# Mutating an antibody Fv against an archaeal HMA domain

The starting design was an antibody Fv modelled across a helix and the neighbouring strands of an archaeal HMA domain-containing protein. All structures and binding changes described here were predicted by computer, not measured.

Target: MPPERVVFAIRGLECASCAIDVGRALERIPGILEVNINYVIDKGYVEFDPARISWEVVSKALADRGYAAVRTR

Starting Fv: VH: EVQLQESGPSLVKPSQTLSLTCSVTGVSVDDHNLNWIRKFPGNKFEYMGYINVFGEIYYNPSLKSRISFTRDTSKNQFYLKLNSVTTEDTATYYCAIYSYHIWGAGTTVTVSS VL: DVVMTQSPVSLPVSLGDQASISCRSSQSLVDSYGDIYLHWFLQKPGQSPKLLIYKLSNRASGVPDRFSGSGSGTDFTFKISRVEAEDLGVYFCFQKSGNSYTFGGGTKLEIK

Computed backbone of the complex, before any changes:
Amino acid sequence: MPPERVVFAIRGLECASCAIDVGRALERIPGILEVNINYVIDKGYVEFDPARISWEVVSKALADRGYAAVRTR
Amino acid sequence: EVQLQESGPSLVKPSQTLSLTCSVTGVSVDDHNLNWIRKFPGNKFEYMGYINVFGEIYYNPSLKSRISFTRDTSKNQFYLKLNSVTTEDTATYYCAIYSYHIWGAGTTVTVSS
Amino acid sequence: DVVMTQSPVSLPVSLGDQASISCRSSQSLVDSYGDIYLHWFLQKPGQSPKLLIYKLSNRASGVPDRFSGSGSGTDFTFKISRVEAEDLGVYFCFQKSGNSYTFGGGTKLEIK
């Protein structure tokens, strides 16, 4: 079963260091394979093992940290 | 089915530029982080770098002065250019996506004077 | 750059044996957040590499539970609890730390 990937829009990022911290926080979640956050264009990318985690879990983790995220692709 | 296929010259002369293409089917190159890796004779791998979904690029510092990556969404391809090759660049070159879960078949390039 | 030293270079086994492969890094792979990005691959003859273990100890999808990874700091171990014929090939560790992305030199798993 291939990994799942999501490109998402993310609100609430105000600086490069914030984007780095968010990326690191997501990378710690079991099942996450890769994360990229680009605060300049308000977008994120995540790859994950769908047998271990879902987009809904990732989205909730972002919301718990004050960042609204919407899947775009 | 997601597939990657490397293509390019099998023989390049020293000092020339090596140009390789990774052709992608089943997904769009815009939707993935895109990686280049090579394997030297003797089973030594080297990670060459990536271009991510947002177009941000990492080059391995050992290659930084000689290497460039590009992609072309309309052809669904991404590219490696390596300048000023030497015999030490003789290797099998691979492209990979999905955090190294999916690799191309590899293309062997010999640099010979 | 982080150097990964992999041992042994060749590991002859009988089918059904336990196999153990080591990678050692020249500096700690623990990042500032406590994470370790160390992966294990198998390359069978004539094939592309296959990811087996990602981020230290996580099996990739479809990888049998006889494969495992562990370690800490600079010392990492990959194990096969019972070697099968389909497991033969060359195993590599691969690490990401900071701006360093490096592979170990490989271990050839082969029949005695």

Numbering runs sequentially along each chain, not by an antibody scheme. Binder residues are marked VH or VL, and unmarked residues belong to the target.

VH covered the strands, with VH Phe54 lying against Asn36, Asn38, Ile41, Lys43, Gly44 and Tyr45, and CDR-H3 reaching Pro3, Arg5 and Glu47. CDR-L1 faced the helix carrying Asp21, Arg24, Glu27 and Arg28, while CDR-L2 lay near Leu33 and Arg52.

## The helix and the strand face

The first mutant was VH His32Tyr + VL Tyr33Trp + VL Asp35Glu. The histidine had rested against Arg5, the tyrosine had hydrogen-bonded to Asp21 and lain along Arg24 and Arg28, and the aspartate had formed a salt bridge with Arg28. Against the starting design, this was predicted to be a much poorer binder. It could not be placed reliably, so its contacts were unknown. Tryptophan is bulkier than tyrosine and lacks its hydroxyl, which may have mattered, but any of the mutations could have been responsible.

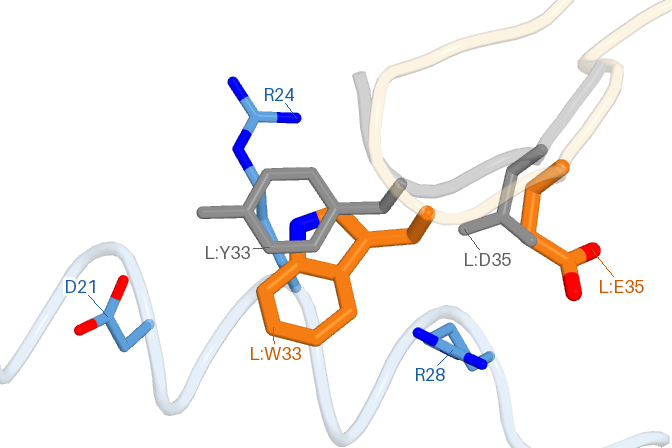
VL Tyr33Trp and VL Asp35Glu beside Asp21, Arg24 and Arg28, with old side chains in gray, new ones in orange and target residues in blue. Throughout, dashed lines are the polar contacts of just the one model drawn; the text counts only contacts that most of the models share.

VH Asn52Ser shortened a CDR-H2 residue that only grazed Asn36. Predicted binding was impaired, and no dependable pose emerged. So faint a contact does not explain the loss, though the asparagine may have helped shape its loop.

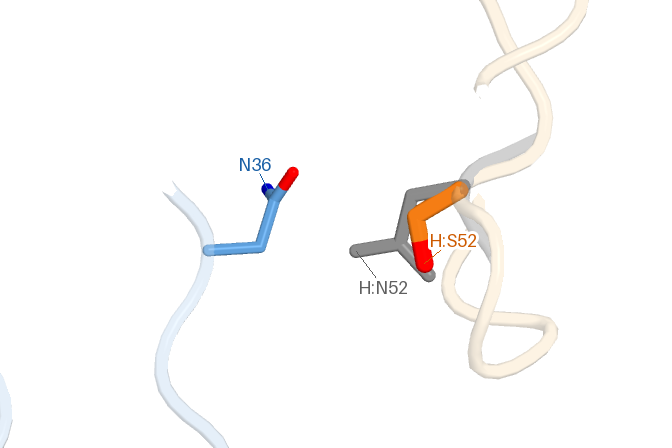
VH Asn52Ser near Asn36.

## Around Leu33 and Glu47

VH Tyr98Leu + VL Tyr54Asp replaced a CDR-H3 ring lying against Pro3 and Arg5 and a framework ring lying against Leu33. The pair made computed binding much weaker, leaving the Fv's position uncertain. A charged aspartate is a poor partner for leucine, although this mutant could not separate the two changes.

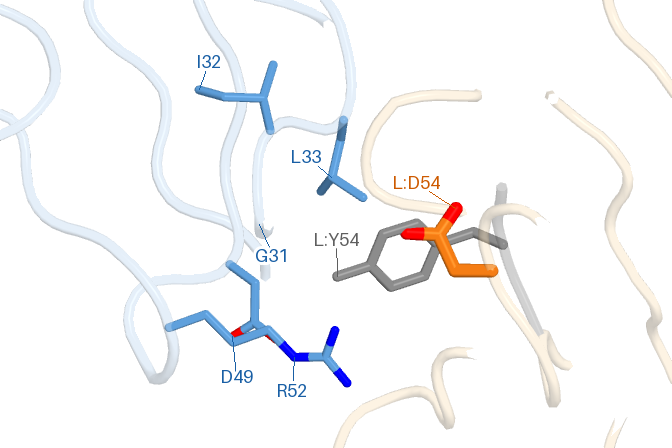
VL Tyr54Asp, laid onto the earlier design's pose, near Leu33, Asp49 and Arg52.

Next came VH Asn33Met + VL Tyr54Ile + VL Lys55Ala. Besides the ring on Leu33, this altered an asparagine that hydrogen-bonded to Glu34 and Asn36 and touched Tyr45, and a lysine that bonded to the backbone of Glu27 and Ile32. Following these mutations, the complex was predicted to be far less stable and had no trustworthy arrangement. Methionine and alanine cannot replace those side-chain hydrogen bonds, which plausibly contributed.

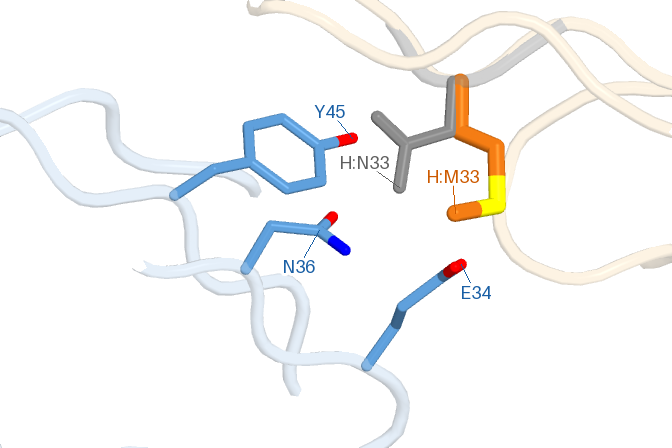
VH Asn33Met, laid onto the earlier design's pose, with Glu34, Asn36 and Tyr45.

VH Tyr98Arg + VL Tyr37Phe changed the ring beside Pro3 and Arg5 and removed a CDR-L1 hydroxyl bonded to Glu27. Against the best design so far, still the starting one, the model gave a much poorer binder that it could not position. An arginine next to Arg5 may have been repelled, but neither mutation was tested alone here.

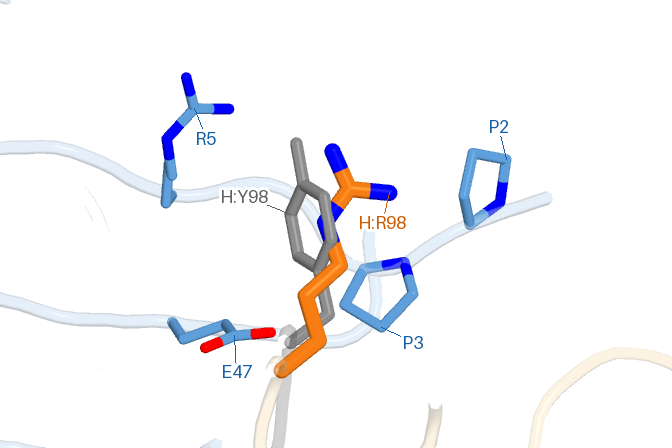
VH Tyr98Arg near Pro3, Arg5 and Glu47.

In VH Asp30Arg + VH Ser99Asp, the original aspartate had made a backbone hydrogen bond to Arg73, and the serine had hydrogen-bonded to Glu34 and Glu47. Modelled binding was severely impaired, with no settled pose. Each new side chain carried the same charge as its target neighbours, so repulsion could have arisen at either site.

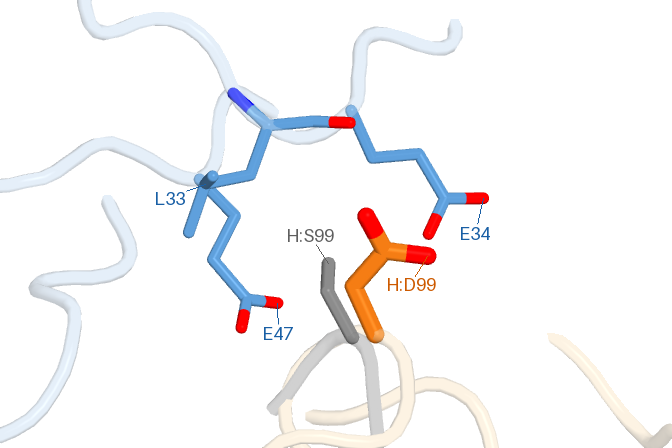
VH Ser99Asp with Leu33, Glu34 and Glu47.

VL Tyr54Val changed only the ring against Leu33. It made predicted binding much weaker, and the complex could not be modelled with confidence. Valine is hydrophobic too, so the site probably needed tyrosine's reach and broad ring. This loss alone might account for the earlier mutants carrying aspartate or isoleucine here.

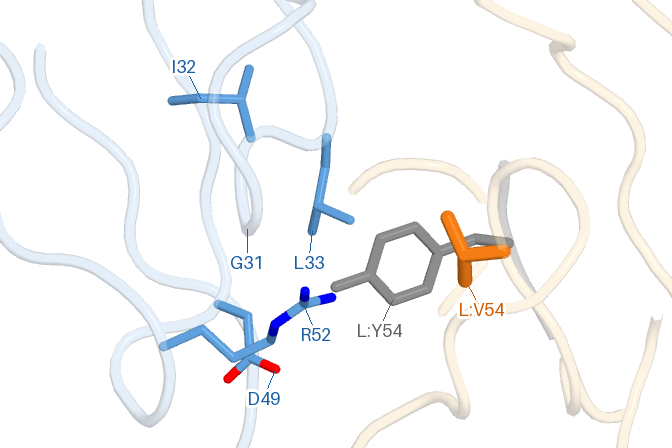
VL Tyr54Val near Leu33, Asp49 and Arg52.

## Beside Arg28 and Arg5

VH Ile57Thr + VL Asp35Asn altered a CDR-H2 residue with no consistent target contact and the aspartate salt-bridged to Arg28. Following these mutations, the computed complex was far more stable, and this became the best design so far. The threonine also made no lasting contact. The asparagine lay against Arg28 without the salt bridge, and VL Tyr33 settled against Asp21. A neutral amide may have suited a helix that also presents the acidic Glu27, though an indirect effect of the threonine could not be excluded.

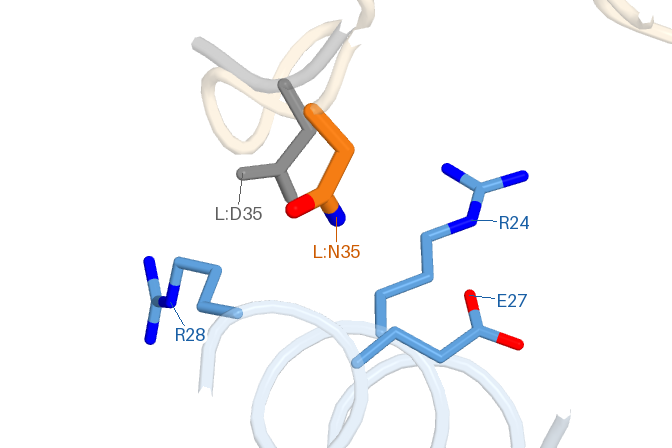
VL Asp35Asn beside Arg24, Glu27 and Arg28.

On that background came VH His32Tyr + VH Tyr98Leu + VH His101Thr. The old residues had touched, respectively, Arg5; Pro3, Glu4, Arg5 and Glu47; and Pro3 and Leu33. Against the best design so far, this was predicted to be a better binder, and all three mutations were kept.

The new tyrosine stayed against Arg5, the leucine retained Pro3, Arg5 and Glu47, and the threonine touched only Pro3. VH Ser99 gained contact with Leu33 and VH Asn33 a backbone hydrogen bond to Tyr45, while the bonds from VH Ser99 to Glu34 and VH Asp30 to Arg73 disappeared. Smaller CDR-H3 side chains may have let the loop seat better. VH His32Tyr and VH Tyr98Leu had both appeared in poorer mutants, a reminder that a group's result need not apply to each member.

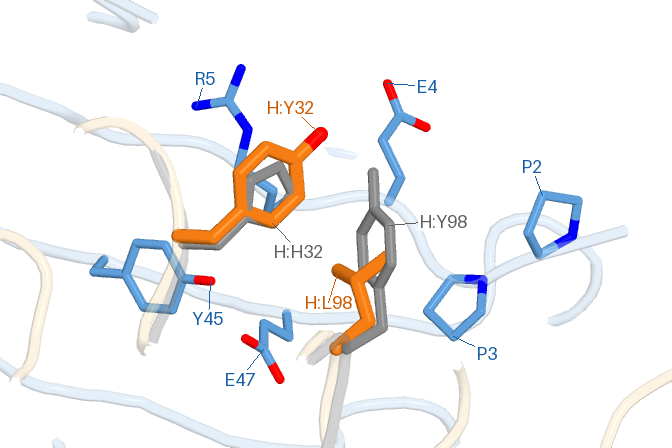
VH Tyr98Leu and VH His32Tyr near Pro3, Arg5, Tyr45 and Glu47.

## Around Glu27 and Leu33

The next mutant was VH Ser99Met + VL Tyr54His + VL Lys55Gln. The serine had bonded to Glu47 through side chain and backbone, serine and tyrosine had both touched Leu33, and the lysine had bonded to the backbone of Glu27 and Ile32. Binding was predicted to be greatly impaired.

Yet many contacts survived. The histidine kept Leu33 and bonded to Asp49, the glutamine kept the lysine's backbone partners, and the methionine lost only the side-chain bond to Glu47. Elsewhere, VH Asn33 lost its bond to Glu34 and VL Asn58 its bond to Arg52, while VH Asp30 bonded to Arg73 and VH Asp31 salt-bridged to Arg5. These exchanges do not readily explain so large a drop, though the missing hydroxyls or lysine charge may have contributed.

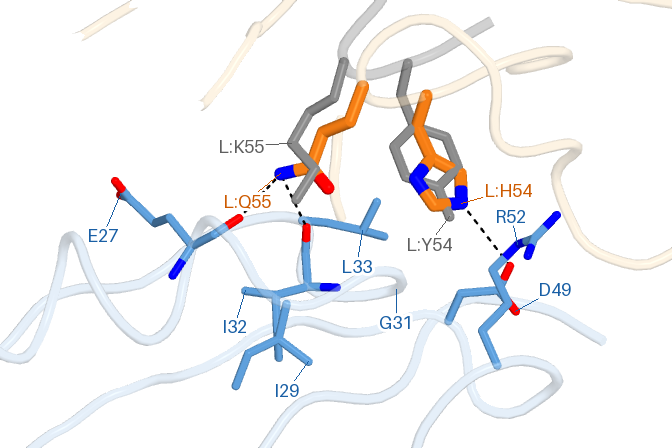
VL Tyr54His and VL Lys55Gln near Glu27, Ile32, Leu33 and Asp49.

VL Tyr37Phe was then tried alone, at a residue that both touched and hydrogen-bonded to Glu27. It made modelled binding stronger and was carried forward. The ring remained against Glu27, and VL Tyr54 gained contact with Asp49. However, VL Asp31 drew near the like-charged Glu27, and the bonds from VH Asn33 to Glu34 and VL Asn35 to the Arg24 backbone were lost. The contacts leave the gain unclear, but the hydroxyl was evidently dispensable here, pointing to VH Tyr98Arg as the likelier problem in their earlier pairing.

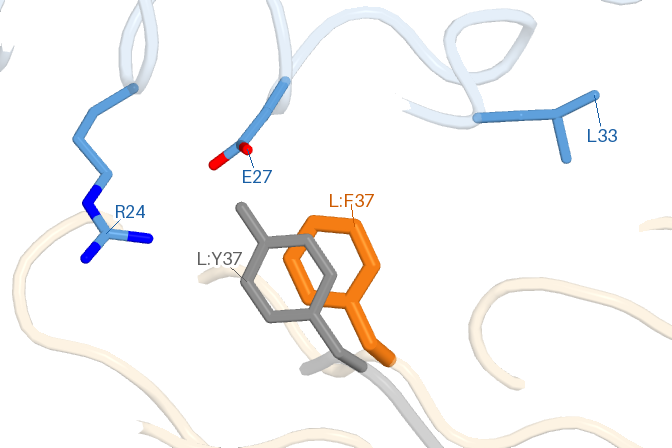
VL Tyr37Phe with Arg24, Glu27 and Leu33.

## CDR-H3 and its light-chain partners

VH Ser99Arg + VL Tyr33Phe replaced the serine beside Leu33 and Glu47 and removed the hydroxyl from the tyrosine bonded to Asp21. Following this pair, the predicted complex was far less stable, with no reliable pose. Arginine complements glutamate in charge but may not have fitted, and phenylalanine could not bond to Asp21.

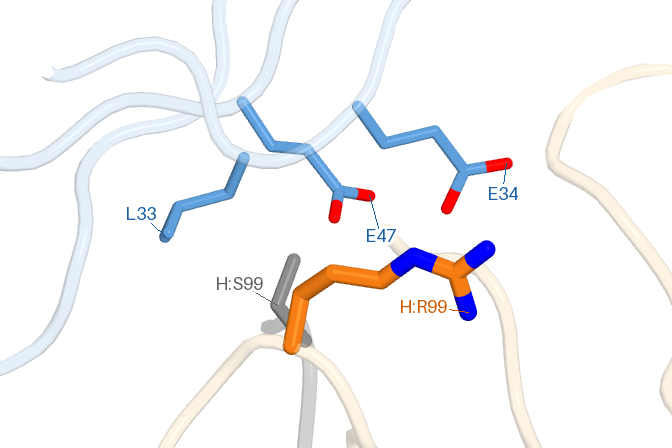
VH Ser99Arg beside Leu33, Glu34 and Glu47.

VH Asn33His + VH Leu98Arg + VL Tyr33Asp changed the asparagine bonded to Asn36 and Tyr45, the leucine against Pro3, Arg5 and Glu47, and the tyrosine spanning Asp21, Arg24 and Arg28. Against the best design so far, it was predicted to be a much poorer binder, and its placement was unresolved. Aspartate near Asp21 and arginine near Arg5 could both have been repelled.

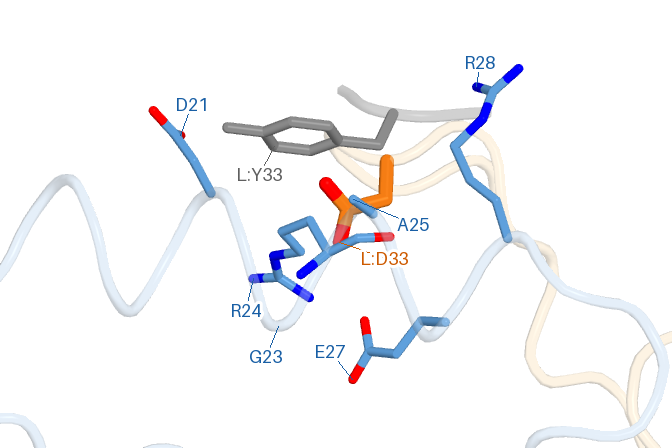
VL Tyr33Asp, laid onto the earlier design's pose, near Asp21, Arg24 and Arg28.

VH Leu98Gln + VH Ser99His + VL Lys55Trp altered both CDR-H3 residues touching Glu47, along with the lysine now bonded to the backbone of Glu27, Ile29 and Ile32. Computed binding was heavily impaired, and no convincing complex formed. Histidine and tryptophan may have crowded their sites, and tryptophan could hardly imitate the lysine's charged amine.

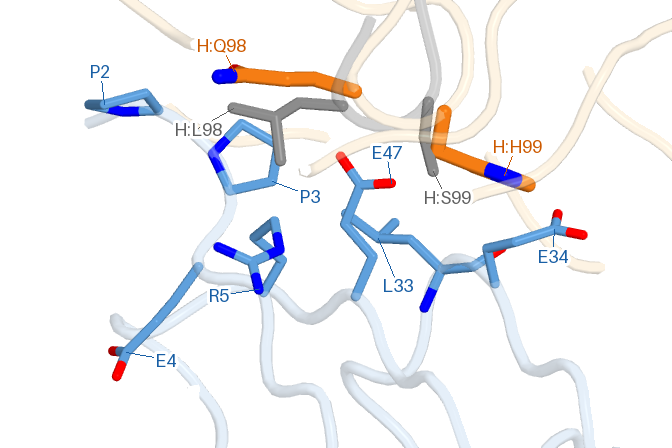
VH Ser99His and VH Leu98Gln near Pro3, Arg5, Leu33 and Glu47.

VH Ser99Arg + VL Asn35Gln + VL Ser61Lys lengthened the serine at Glu47, the asparagine that touched Glu27 and bonded to the Arg28 backbone, and a CDR-L2 serine bonded to the Met1 backbone. Together they made expected binding much weaker, again without a credible pose. Longer side chains may have overshot these close partners, though no single cause was isolated.

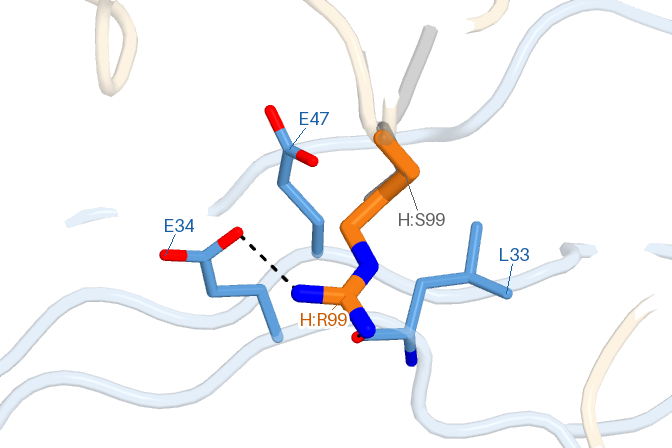
VH Ser99Arg with Leu33, Glu34 and Glu47.

## What the target wants

The best design overall carried VH His32Tyr + VH Ile57Thr + VH Tyr98Leu + VH His101Thr + VL Asp35Asn + VL Tyr37Phe. It was predicted, with a confidently modelled interface, to bind far better than the start.

Final Fv: VH: EVQLQESGPSLVKPSQTLSLTCSVTGVSVDDYNLNWIRKFPGNKFEYMGYINVFGETYYNPSLKSRISFTRDTSKNQFYLKLNSVTTEDTATYYCAILSYTIWGAGTTVTVSS VL: DVVMTQSPVSLPVSLGDQASISCRSSQSLVDSYGNIFLHWFLQKPGQSPKLLIYKLSNRASGVPDRFSGSGSGTDFTFKISRVEAEDLGVYFCFQKSGNSYTFGGGTKLEIK

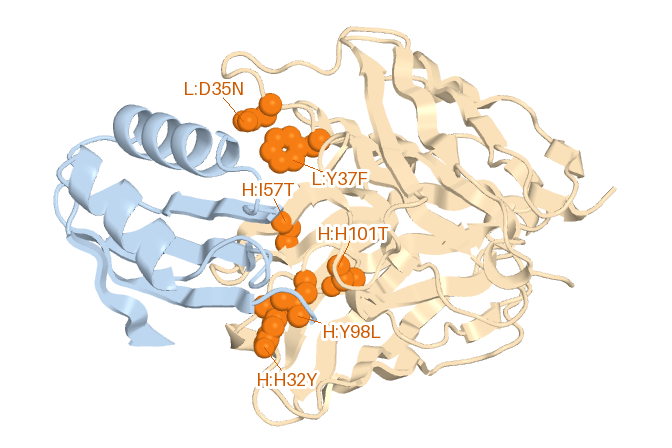
The final complex, with the target in pale blue, the binder in pale orange and mutated side chains as orange spheres.

Along the helix, the predictions favored VL Tyr33 spanning Asp21, Arg24 and Arg28, neutral VL Asn35 by Arg28, VL Phe37 against Glu27, and VL Lys55 bonding to the backbone at the helix's end. Leu33 was best matched by VL Tyr54, which finally also bonded to Asp49 and Arg52.

On the strands, they favored VH Tyr32 against Arg5, compact VH Leu98 and VH Thr101 by Pro3, small polar VH Ser99 at Glu47, and VH Asn33 at Asn36 and Tyr45, with VH Asn52 retained. VH Phe54 made a broad contact but was never varied.

Single mutants argued against shrinking VL Tyr54 or VH Asn52. Combined mutants argued, less directly, against larger or charged residues at VH 99, arginine at VH 98, and replacing VH Asn33, VL Tyr33 or VL Lys55. Despite this target's many charges, predicted binding improved even as a salt bridge and a hydroxyl bond were given up, suggesting that fit mattered more than keeping every polar contact.